# Mutations at the interface of a minibinder with an EthD family reductase

The starting design is an 82-residue minibinder that rests two helices against its target, an EthD family reductase from Hyphomicrobiales. All structures here are computed, and all binding effects are predicted from them rather than measured.

Target sequence: MHKLIALYNHPADIIQFRQHLEQVHLPLVSKFQNLRAMRHAFDIAGGDNSPYYALVECEFDTRDAMQAALDSPEGAAAAADVPNYAAAGVTILTYEVAAQLRCERFSGDAR

Starting design: SDDDPNETPEERRARVRRKLREMRQNVRTQEAQVSRFAARYFEMRAEGAPEDDVRDQLFSVRLQAIVLAGFERRLAEFIRNN

In silico complex, binder last:
């Protein structure tokens, strides 16, 4: 499993940021082939010194699947849209998921 | 804004200068990010980090550079139009 996370600095216009991200940017990202899941959050907690207001998380099966999606025309279109709403800046991180822990309480089934 | 019919030429020039300063600072912010990711890439190479980790860091540098190029294009378009 391979993931991308975009961390967004605090925007000057929060209303415009949220509207554009949800109405324009995330629809562009949803066109990625190989994308398995996408999640986003606003007002993320990090203490008084955190530069980050929001995040988007994208999940792929493999490194190659992630790289192919980001190198595609759909990936280029999404990257080109970032300045339209994230003028304050963005940090893009990618990583391989090392392990998943499943607790029996989280499974929740009769097994 | 182009939507303000009462804006004087001097007011328009001041607005354009202010926007230009903001857009240039935004480019500098993304330039600094690319530089930090590139510095990390070279550190990993010097430390002999695993090849897959070095390759992933290089891909991250490329992603940040693509984002920077988007900010640069938006700035260039603004300059052409104003």
């Amino acid at each position: 499993m391979h993931k991308l996370i975009a961390l967004y600095n605090h925007p000057a216009d929060i209303i415009q940021f949220r509207q554009h991200l949800e109405q324009v940017h995330l629809p562009l990202v949803s066109k990625f082939q190989n994308l398995r899941a996408m999640r986003h959050a606003f007002d993320i907690a990090g203490g008084d010194n955190s530069p980050y207001y929001a995040l988007v998380e994208c999940e792929f099966d493999t490194r190659d699947a992630m790289q192919a999606a980001l190198d595609s025309p759909e990936g280029a279109a999404a990257a080109a849209d970032v300045p339209n709403y994230a003028a304050a800046g963005v940090t893009i991180l990618t990583y391989e998921v090392a392990a998943q822990l499943r607790c029996e309480r989280f499974s929740g089934d009769a097994r | 804004s182009d939507d303000d019919p009462n804006e004087t030429p001097e007011e328009r020039r001041a607005r354009v200068r202010r926007k230009l300063r903001e857009m240039r600072q935004n480019v500098r912010t993304q330039e600094a990010q690319v530089s930090r990711f590139a510095a990390r890439y070279f550190e990993m190479r010097a430390e002999g980090a695993p090849e897959d980790d070095v390759r992933d860091q290089l891909f991250s540098v490329r992603l940040q550079a693509i984002v920077l190029a988007g900010f640069e294009r938006r700035l260039a378009e603004f300059i052409r139009n104003n």

Binder helix 1 lies along target A87 and the strand around target T91. Helix 2 reaches from target R63 to P83 and N84, passing target L70 and hydrogen-bonding to the same strand. Each step mutates the best design so far, and its mutations are dropped unless stated otherwise.

## Step 1: Q30E and F71R

Binder Q30 grazes target G89 and V90, while F71 rests on target P83, A86 and A87. Predicted binding by the Q30E/F71R variant falls far behind that of the starting design. No reliable pose emerges, but trading an aromatic ring for a charge on a nonpolar patch is a plausible cost.

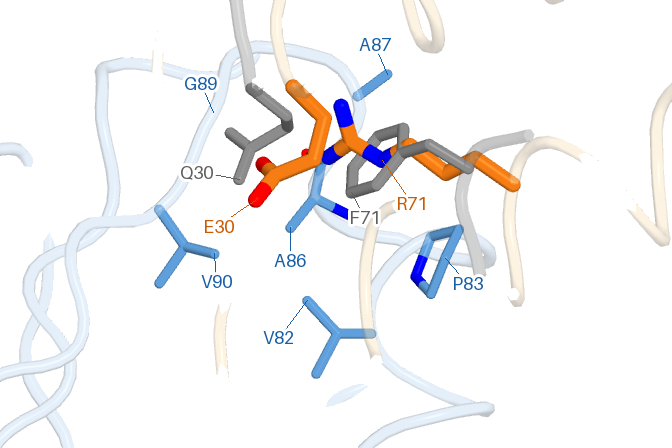
F71R and Q30E near target P83, A86, A87 and V90, with old side chains gray, new ones orange and target residues blue. Each close-up shows one of several predicted models, with close polar atoms joined by dashes; the text counts only contacts that most of the models share.

## Step 2: N26I and R62H

Binder N26 hydrogen-bonds to the backbone of target A87, and R62 forms a salt bridge with target D71. N26I with R62H seems to leave predicted affinity about where it was. I26 lies against target A87 and A88, while H62 hardly reaches target D71. New contacts from binder Q64 and V67 to target V90 may help offset the lost polar bonds.

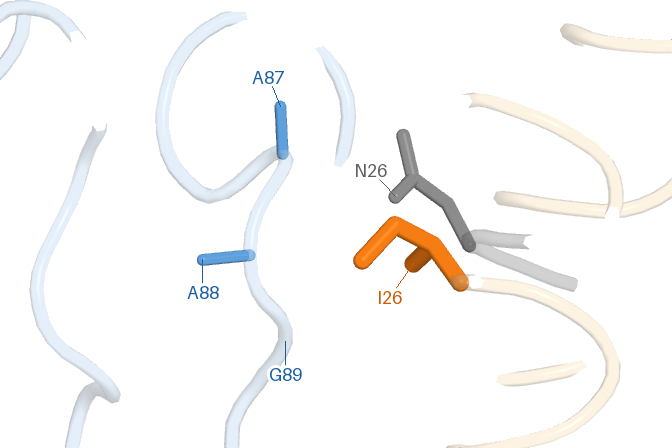
N26I beside target A87, A88 and G89.

## Step 3: F59Y and L63H

Binder F59 covers target M66, Q67 and L70, and binder L63 also meets that leucine. Carrying F59Y and L63H, the binder is predicted to underperform the starting design. Its placement is uncertain, though both mutations bring polar groups to a largely hydrophobic surface, where burying them may be costly.

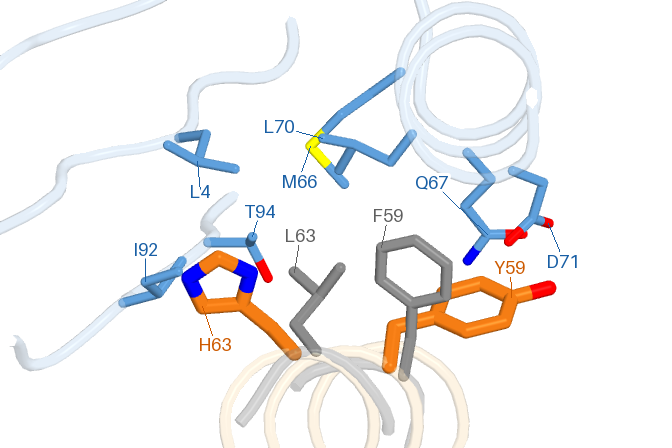
F59Y and L63H near target M66, Q67 and L70, with the variant laid onto the earlier design's pose.

## Step 4: N26M, Q64L, V67Y and R74W

Binder N26, Q64 and R74 hydrogen-bond to the target backbone at A87, I92 and P83, respectively, and V67 skims target V82, V90 and I92. With all four replaced, computed binding trails that of the starting design. No pose is dependable. The loss of three polar partners for the backbone could contribute, as could the bulk of Y67.

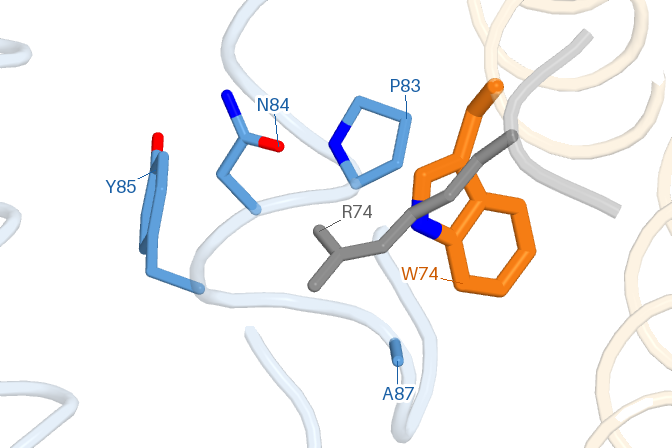
R74W beside target P83, N84 and Y85.

## Step 5: F37N, F59R and R74G

Binder F37 lies across target T91, I92 and L93, F59 covers target M66, Q67 and L70, and R74 bonds to target P83 and N84. Together, F37N, F59R and R74G leave predicted affinity far lower. The variant finds no convincing pose, perhaps because two aromatic contacts and a polar anchor are removed at once.

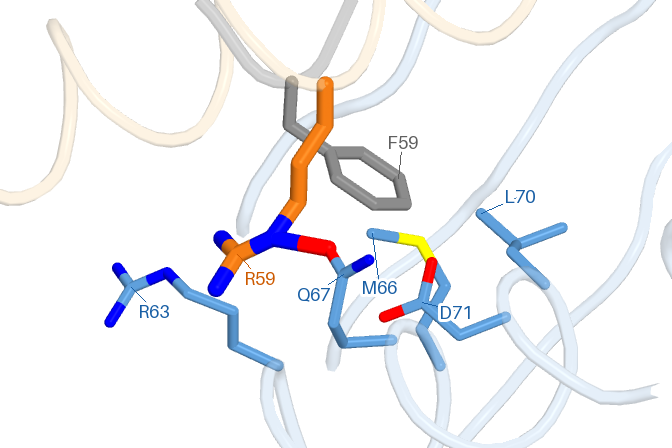
F59R among target R63, M66, Q67 and L70.

## Step 6: Q33S, D52L, R62L and R74N

Binder Q33 hydrogen-bonds to target T91, D52 leans on target R63, R62 pairs with target D71, and R74 bonds to target P83 and N84. This quadruple mutant is expected to bind far less well than the starting design. Its contacts cannot be assigned reliably, although the shorter S33 and N74 may fall short of their former partners.

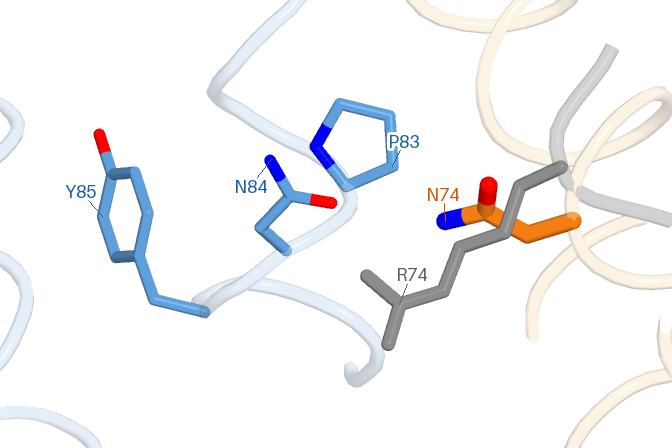
R74N beside target P83, N84 and Y85.

## Step 7: N26G and V67R

Binder N26 bonds to the backbone of target A87, and V67 sits loosely by target V82, V90 and I92. Modelled binding by the N26G/V67R variant lags far behind that of the starting design. No trustworthy pose results. Arginine would put a charge among hydrophobic side chains, and glycine may also weaken helix 1.

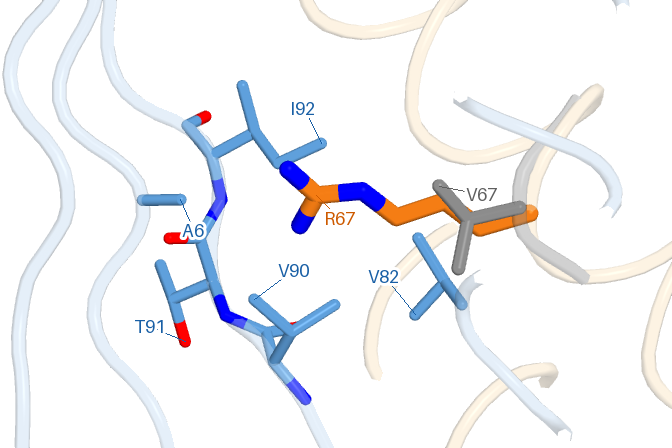
V67R near target V82, V90 and I92, with the variant laid onto the earlier design's pose.

## Step 8: Q30W and F37W

Binder Q30 brushes target G89 and V90, and F37 spans target T91 to L93. Q30W and F37W appear to lower predicted affinity. W30 meets target V90, while W37 keeps only target L93. Helix 2 gains some packing, but binder N26, Q33 and S60 lose their hydrogen bonds to the target, suggesting that the large rings disturb the fit along the strand.

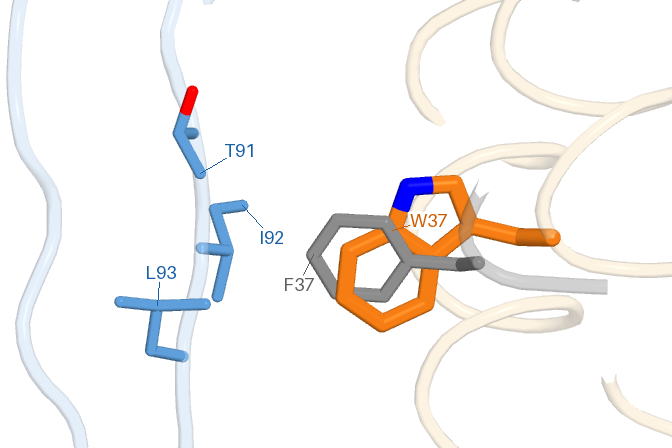
F37W over target T91, I92 and L93.

## Step 9: Q33M, S60A, R62H and L63F

Binder Q33 and S60 hydrogen-bond to target T91 and T94, respectively, R62 pairs with target D71, and L63 touches target L70. With these four mutations, the binder underperforms the starting design in predicted binding. The pose is unresolved, so loss of the S60 hydroxyl and crowding by F63 are only possible explanations.

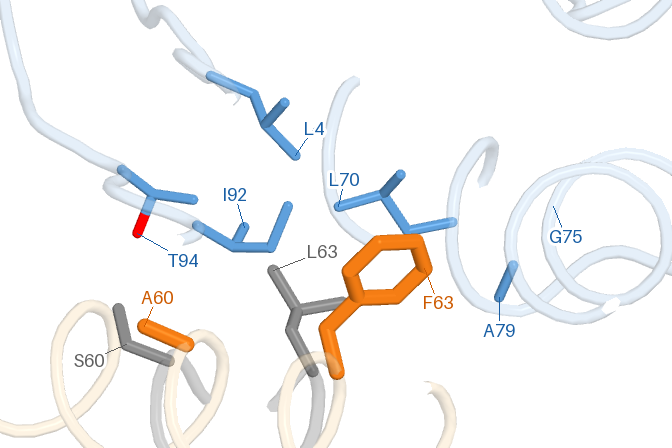
L63F and S60A near target L70, I92 and T94.

## Step 10: D56N and I66V

Binder D56 makes a salt bridge with target R63, whereas I66 just reaches target A79. Computed binding by the D56N/I66V variant is weaker than that of the starting design. N56 only grazes its target neighbours, binder D52 stops leaning on target R63, and V66 stays marginal. The missing negative charge is the likelier cause.

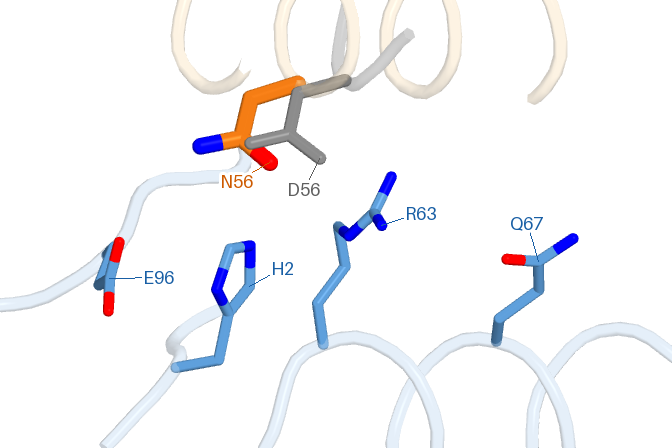
D56N near target H2, R63 and E96.

## Step 11: N26L, F37Y, D52E and R74P

Binder N26 contacts target A87, F37 the target strand, D52 target R63, and R74 target P83 and N84. The four substitutions leave expected affinity lower. The binder shifts, bringing L26 onto target V82 and P83 and P74 onto target A80, while Y37 and E52 make little or no contact. Bonds to target T91 and D71 disappear. Proline may distort helix 2, though its effect is not isolated.

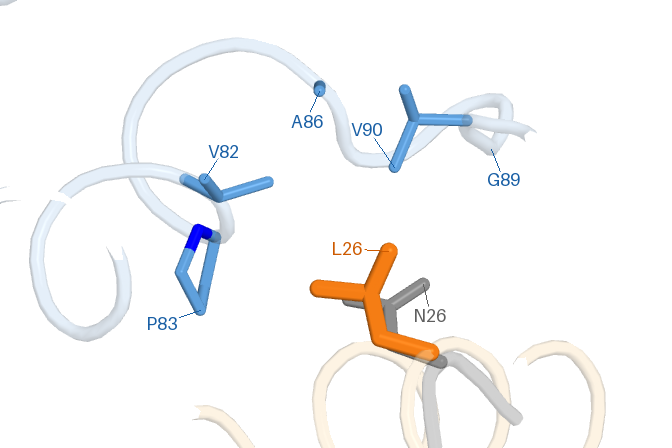
N26L near target V82 and P83, with the old binder laid onto the new pose.

## Step 12: Q33L and V67I

Binder Q33 hydrogen-bonds to target T91, and V67 only skims target V82, V90 and I92. Carrying Q33L and V67I, the binder is predicted to outperform the starting design, and it becomes the best design so far. L33 stays against target T91 without the hydrogen bond, I67 nestles among target A79, V82 and I92, and Q64 gains a bond to the backbone of target V90. Isoleucine's extra carbon plausibly fills hydrophobic space that valine leaves open. Both mutations carry forward.

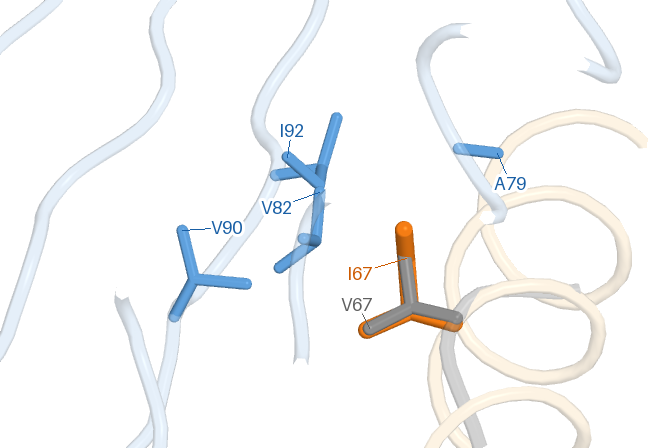
V67I among target A79, V82, V90 and I92.

## Step 13: N26L, D56A, I67L and G70L

Binder N26 bonds to target A87, D56 pairs with target R63, I67 sits among target A79, V82 and I92, and G70 scarcely meets target P83. Predicted binding by this quadruple mutant falls far below that of the best design so far. No pose is reliable. Alanine cannot keep the salt bridge, and the leucines may fit their sites poorly.

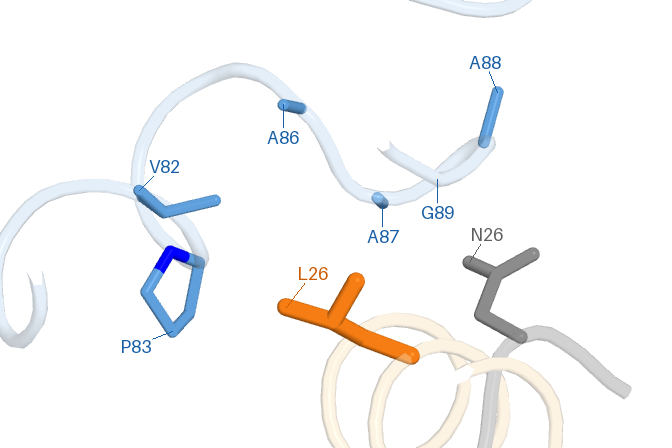
N26L near target A86, A87 and A88.

## Step 14: D52P and R74Y

Binder D52 now only brushes target R63, and R74 rests on target P83. D52P with R74Y seems to reduce modelled affinity. P52 has no lasting contact, Y74 remains on target P83, and binder L63 and F71 gain packing. These contacts do not explain the decline.

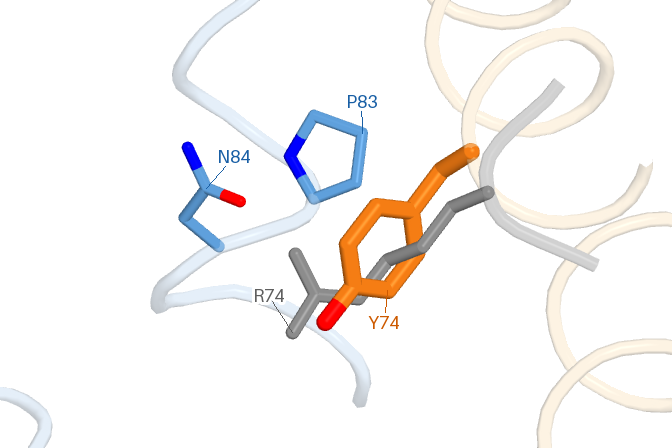
R74Y beside target P83 and N84.

## Step 15: R55A and F59I

Binder R55 has no stable contact with the target, while F59 covers target M66, Q67 and L70. With R55A and F59I, the binder is expected to bind better than the best design so far, and both are kept. A55 and I59 each meet target R63, and I59 retains target M66 and Q67. Binder D52 gains a salt bridge to target R63, although it also nears the like-charged target E96. Removing a positive charge may ease the approach to the target arginine, but the two mutations are not tested separately.

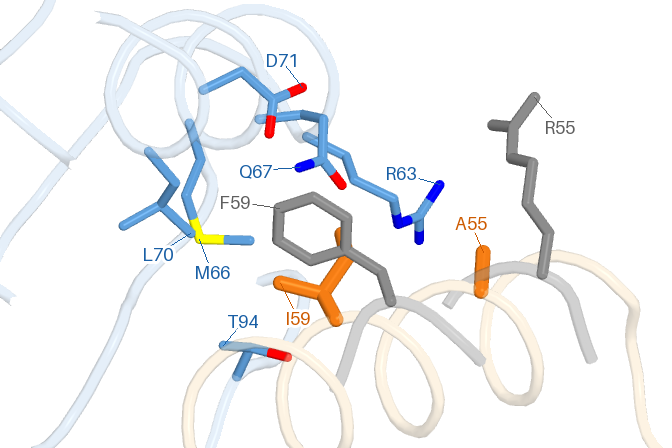
F59I and R55A near target R63, M66 and Q67.

## Step 16: L33V, D52G and R74K

Binder L33 now grazes target V90 and T91, D52 pairs with target R63 close to target E96, and R74 bonds to the backbone of target P83. Computed binding by the L33V/D52G/R74K variant surpasses that of the best design so far, so all three carry forward. V33 settles on target T91, G52 keeps a backbone hydrogen bond to target R63, and K74 lies on target P83 while bonding to N84. Relief of repulsion from target E96 may help compensate for the lost salt bridge.

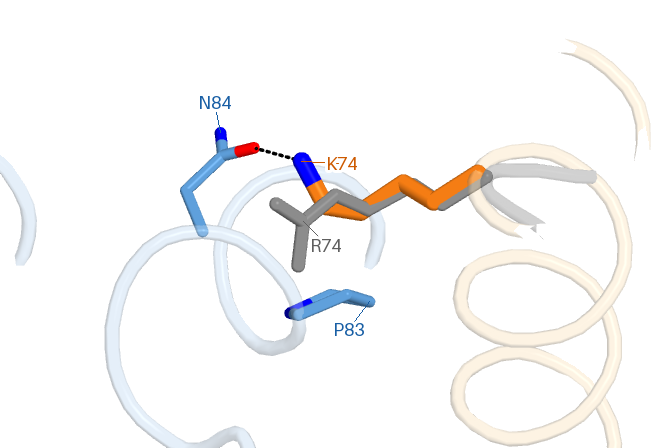
R74K beside target P83 and N84.

## Step 17: N26A, F37T, Q64E and G70A

Binder N26 touches target A87, F37 lies on target T91 and L93, Q64 bonds to the backbone of target I92, and G70 hardly reaches target P83. The four mutations leave predicted affinity higher, and all are retained. A26 and E64 preserve the earlier contacts, T37 makes no lasting one, and A70 rests on target P83. Binder D56 and S60 gain packing against target H2 and I92, respectively. The alanines may stabilize the helices, and the smaller T37 may let the binder sit closer.

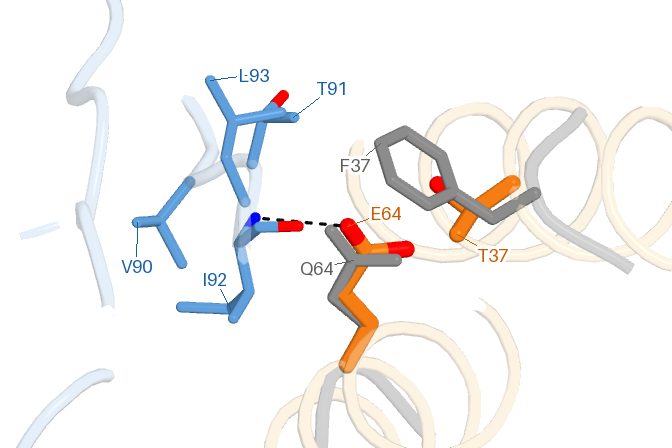
Q64E and F37T along target V90, T91, I92 and L93.

## Step 18: Q30E and I59V

Binder Q30 now hydrogen-bonds to the backbone of target V90, and I59 contacts target R63, M66 and Q67. Carrying Q30E and I59V, the binder is predicted to underperform the best design so far. E30 loses the bond, V59 keeps only target M66, and V33 leaves target T91, although D56 gains contacts with target Y95 and E96. Glutamate's lack of a donor group and valine's shorter reach could both matter.

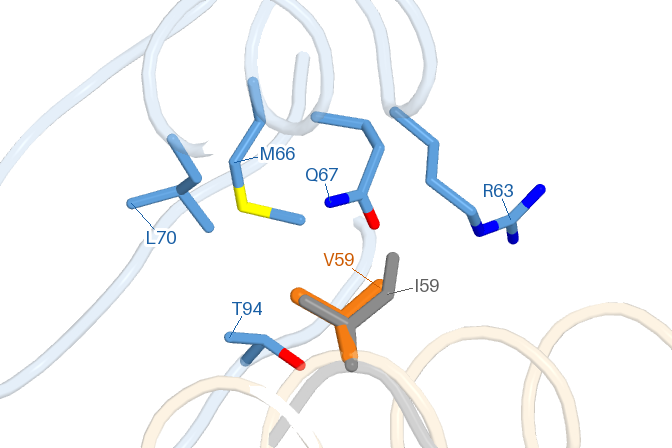
I59V near target R63, M66 and Q67.

## Step 19: G52L, A55L, L63F and E64H

Binder G52 bonds through its backbone to target R63, which A55 brushes. Binder L63 lies on target L70 and I92, and E64 bonds to the latter's backbone. Modelled binding by the quadruple mutant trails the best design so far by a wide margin. Both new leucines meet target R63, F63 adds target A79, and H64 adds target T91. However, S60 loses its packing on target I92 and its bond to the backbone of target T94, and D56 no longer rests on target H2. The added bulk may lever helix 2 away from the strand.

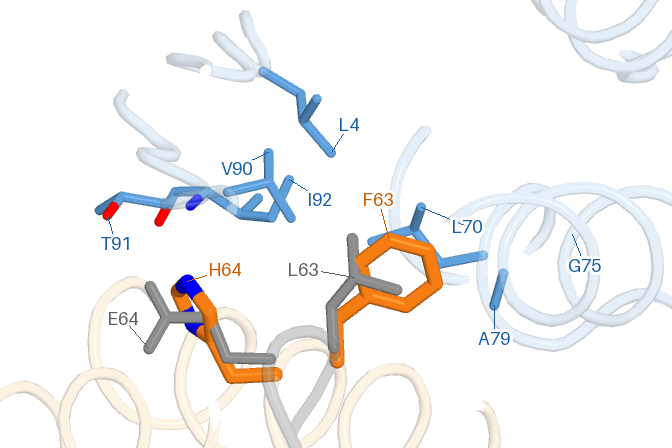
L63F and E64H near target L70, A79, T91 and I92.

## The final design: N26A, Q33V, F37T, D52G, R55A, F59I, Q64E, V67I, G70A and R74K

The overall best is the step 17 design, which builds on steps 12, 15 and 16. Its predicted binding is far better than that of the starting design, and its interface is modelled with confidence.

Final design: SDDDPNETPEERRARVRRKLREMRQAVRTQEAVVSRTAARYFEMRAEGAPEGDVADQLISVRLEAIILAAFERKLAEFIRNN

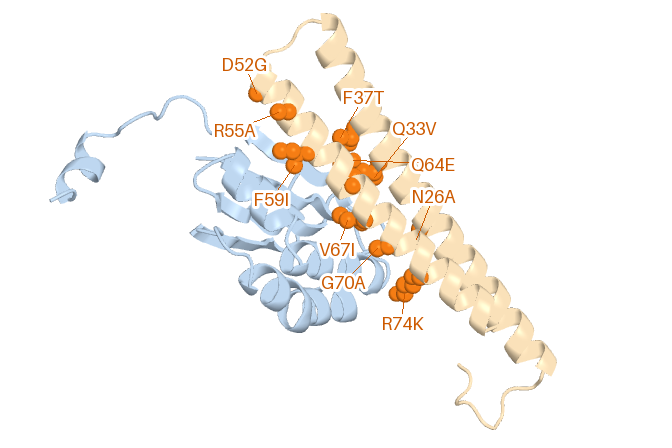
The final complex, with the target pale blue, the binder pale orange and side chains that differ from the start as orange spheres.

Because every step combines mutations, preferences at single positions are inferences. The predictions favor a hydrophobic face on helix 2, mostly of moderate size: I59 on target M66, L63 on target L70 and I92, I67 among target A79, V82, V90 and I92, and a small A70 and aromatic F71 around target P83. Compact A26 and V33 on helix 1 meet target A87 and T91.

They also favor polar partners around this face: an acidic D56 for target R63 and H2, hydrogen bonds from Q30, S60 and E64 to the target strand's backbone, and K74 for target P83 and N84. Small residues suit binder positions 52 and 55. The predictions disfavor combinations that put charge at binder positions 59, 67 or 71, remove it from 56, replace Q30, introduce proline into helix 2, or add large rings at 63 or 67.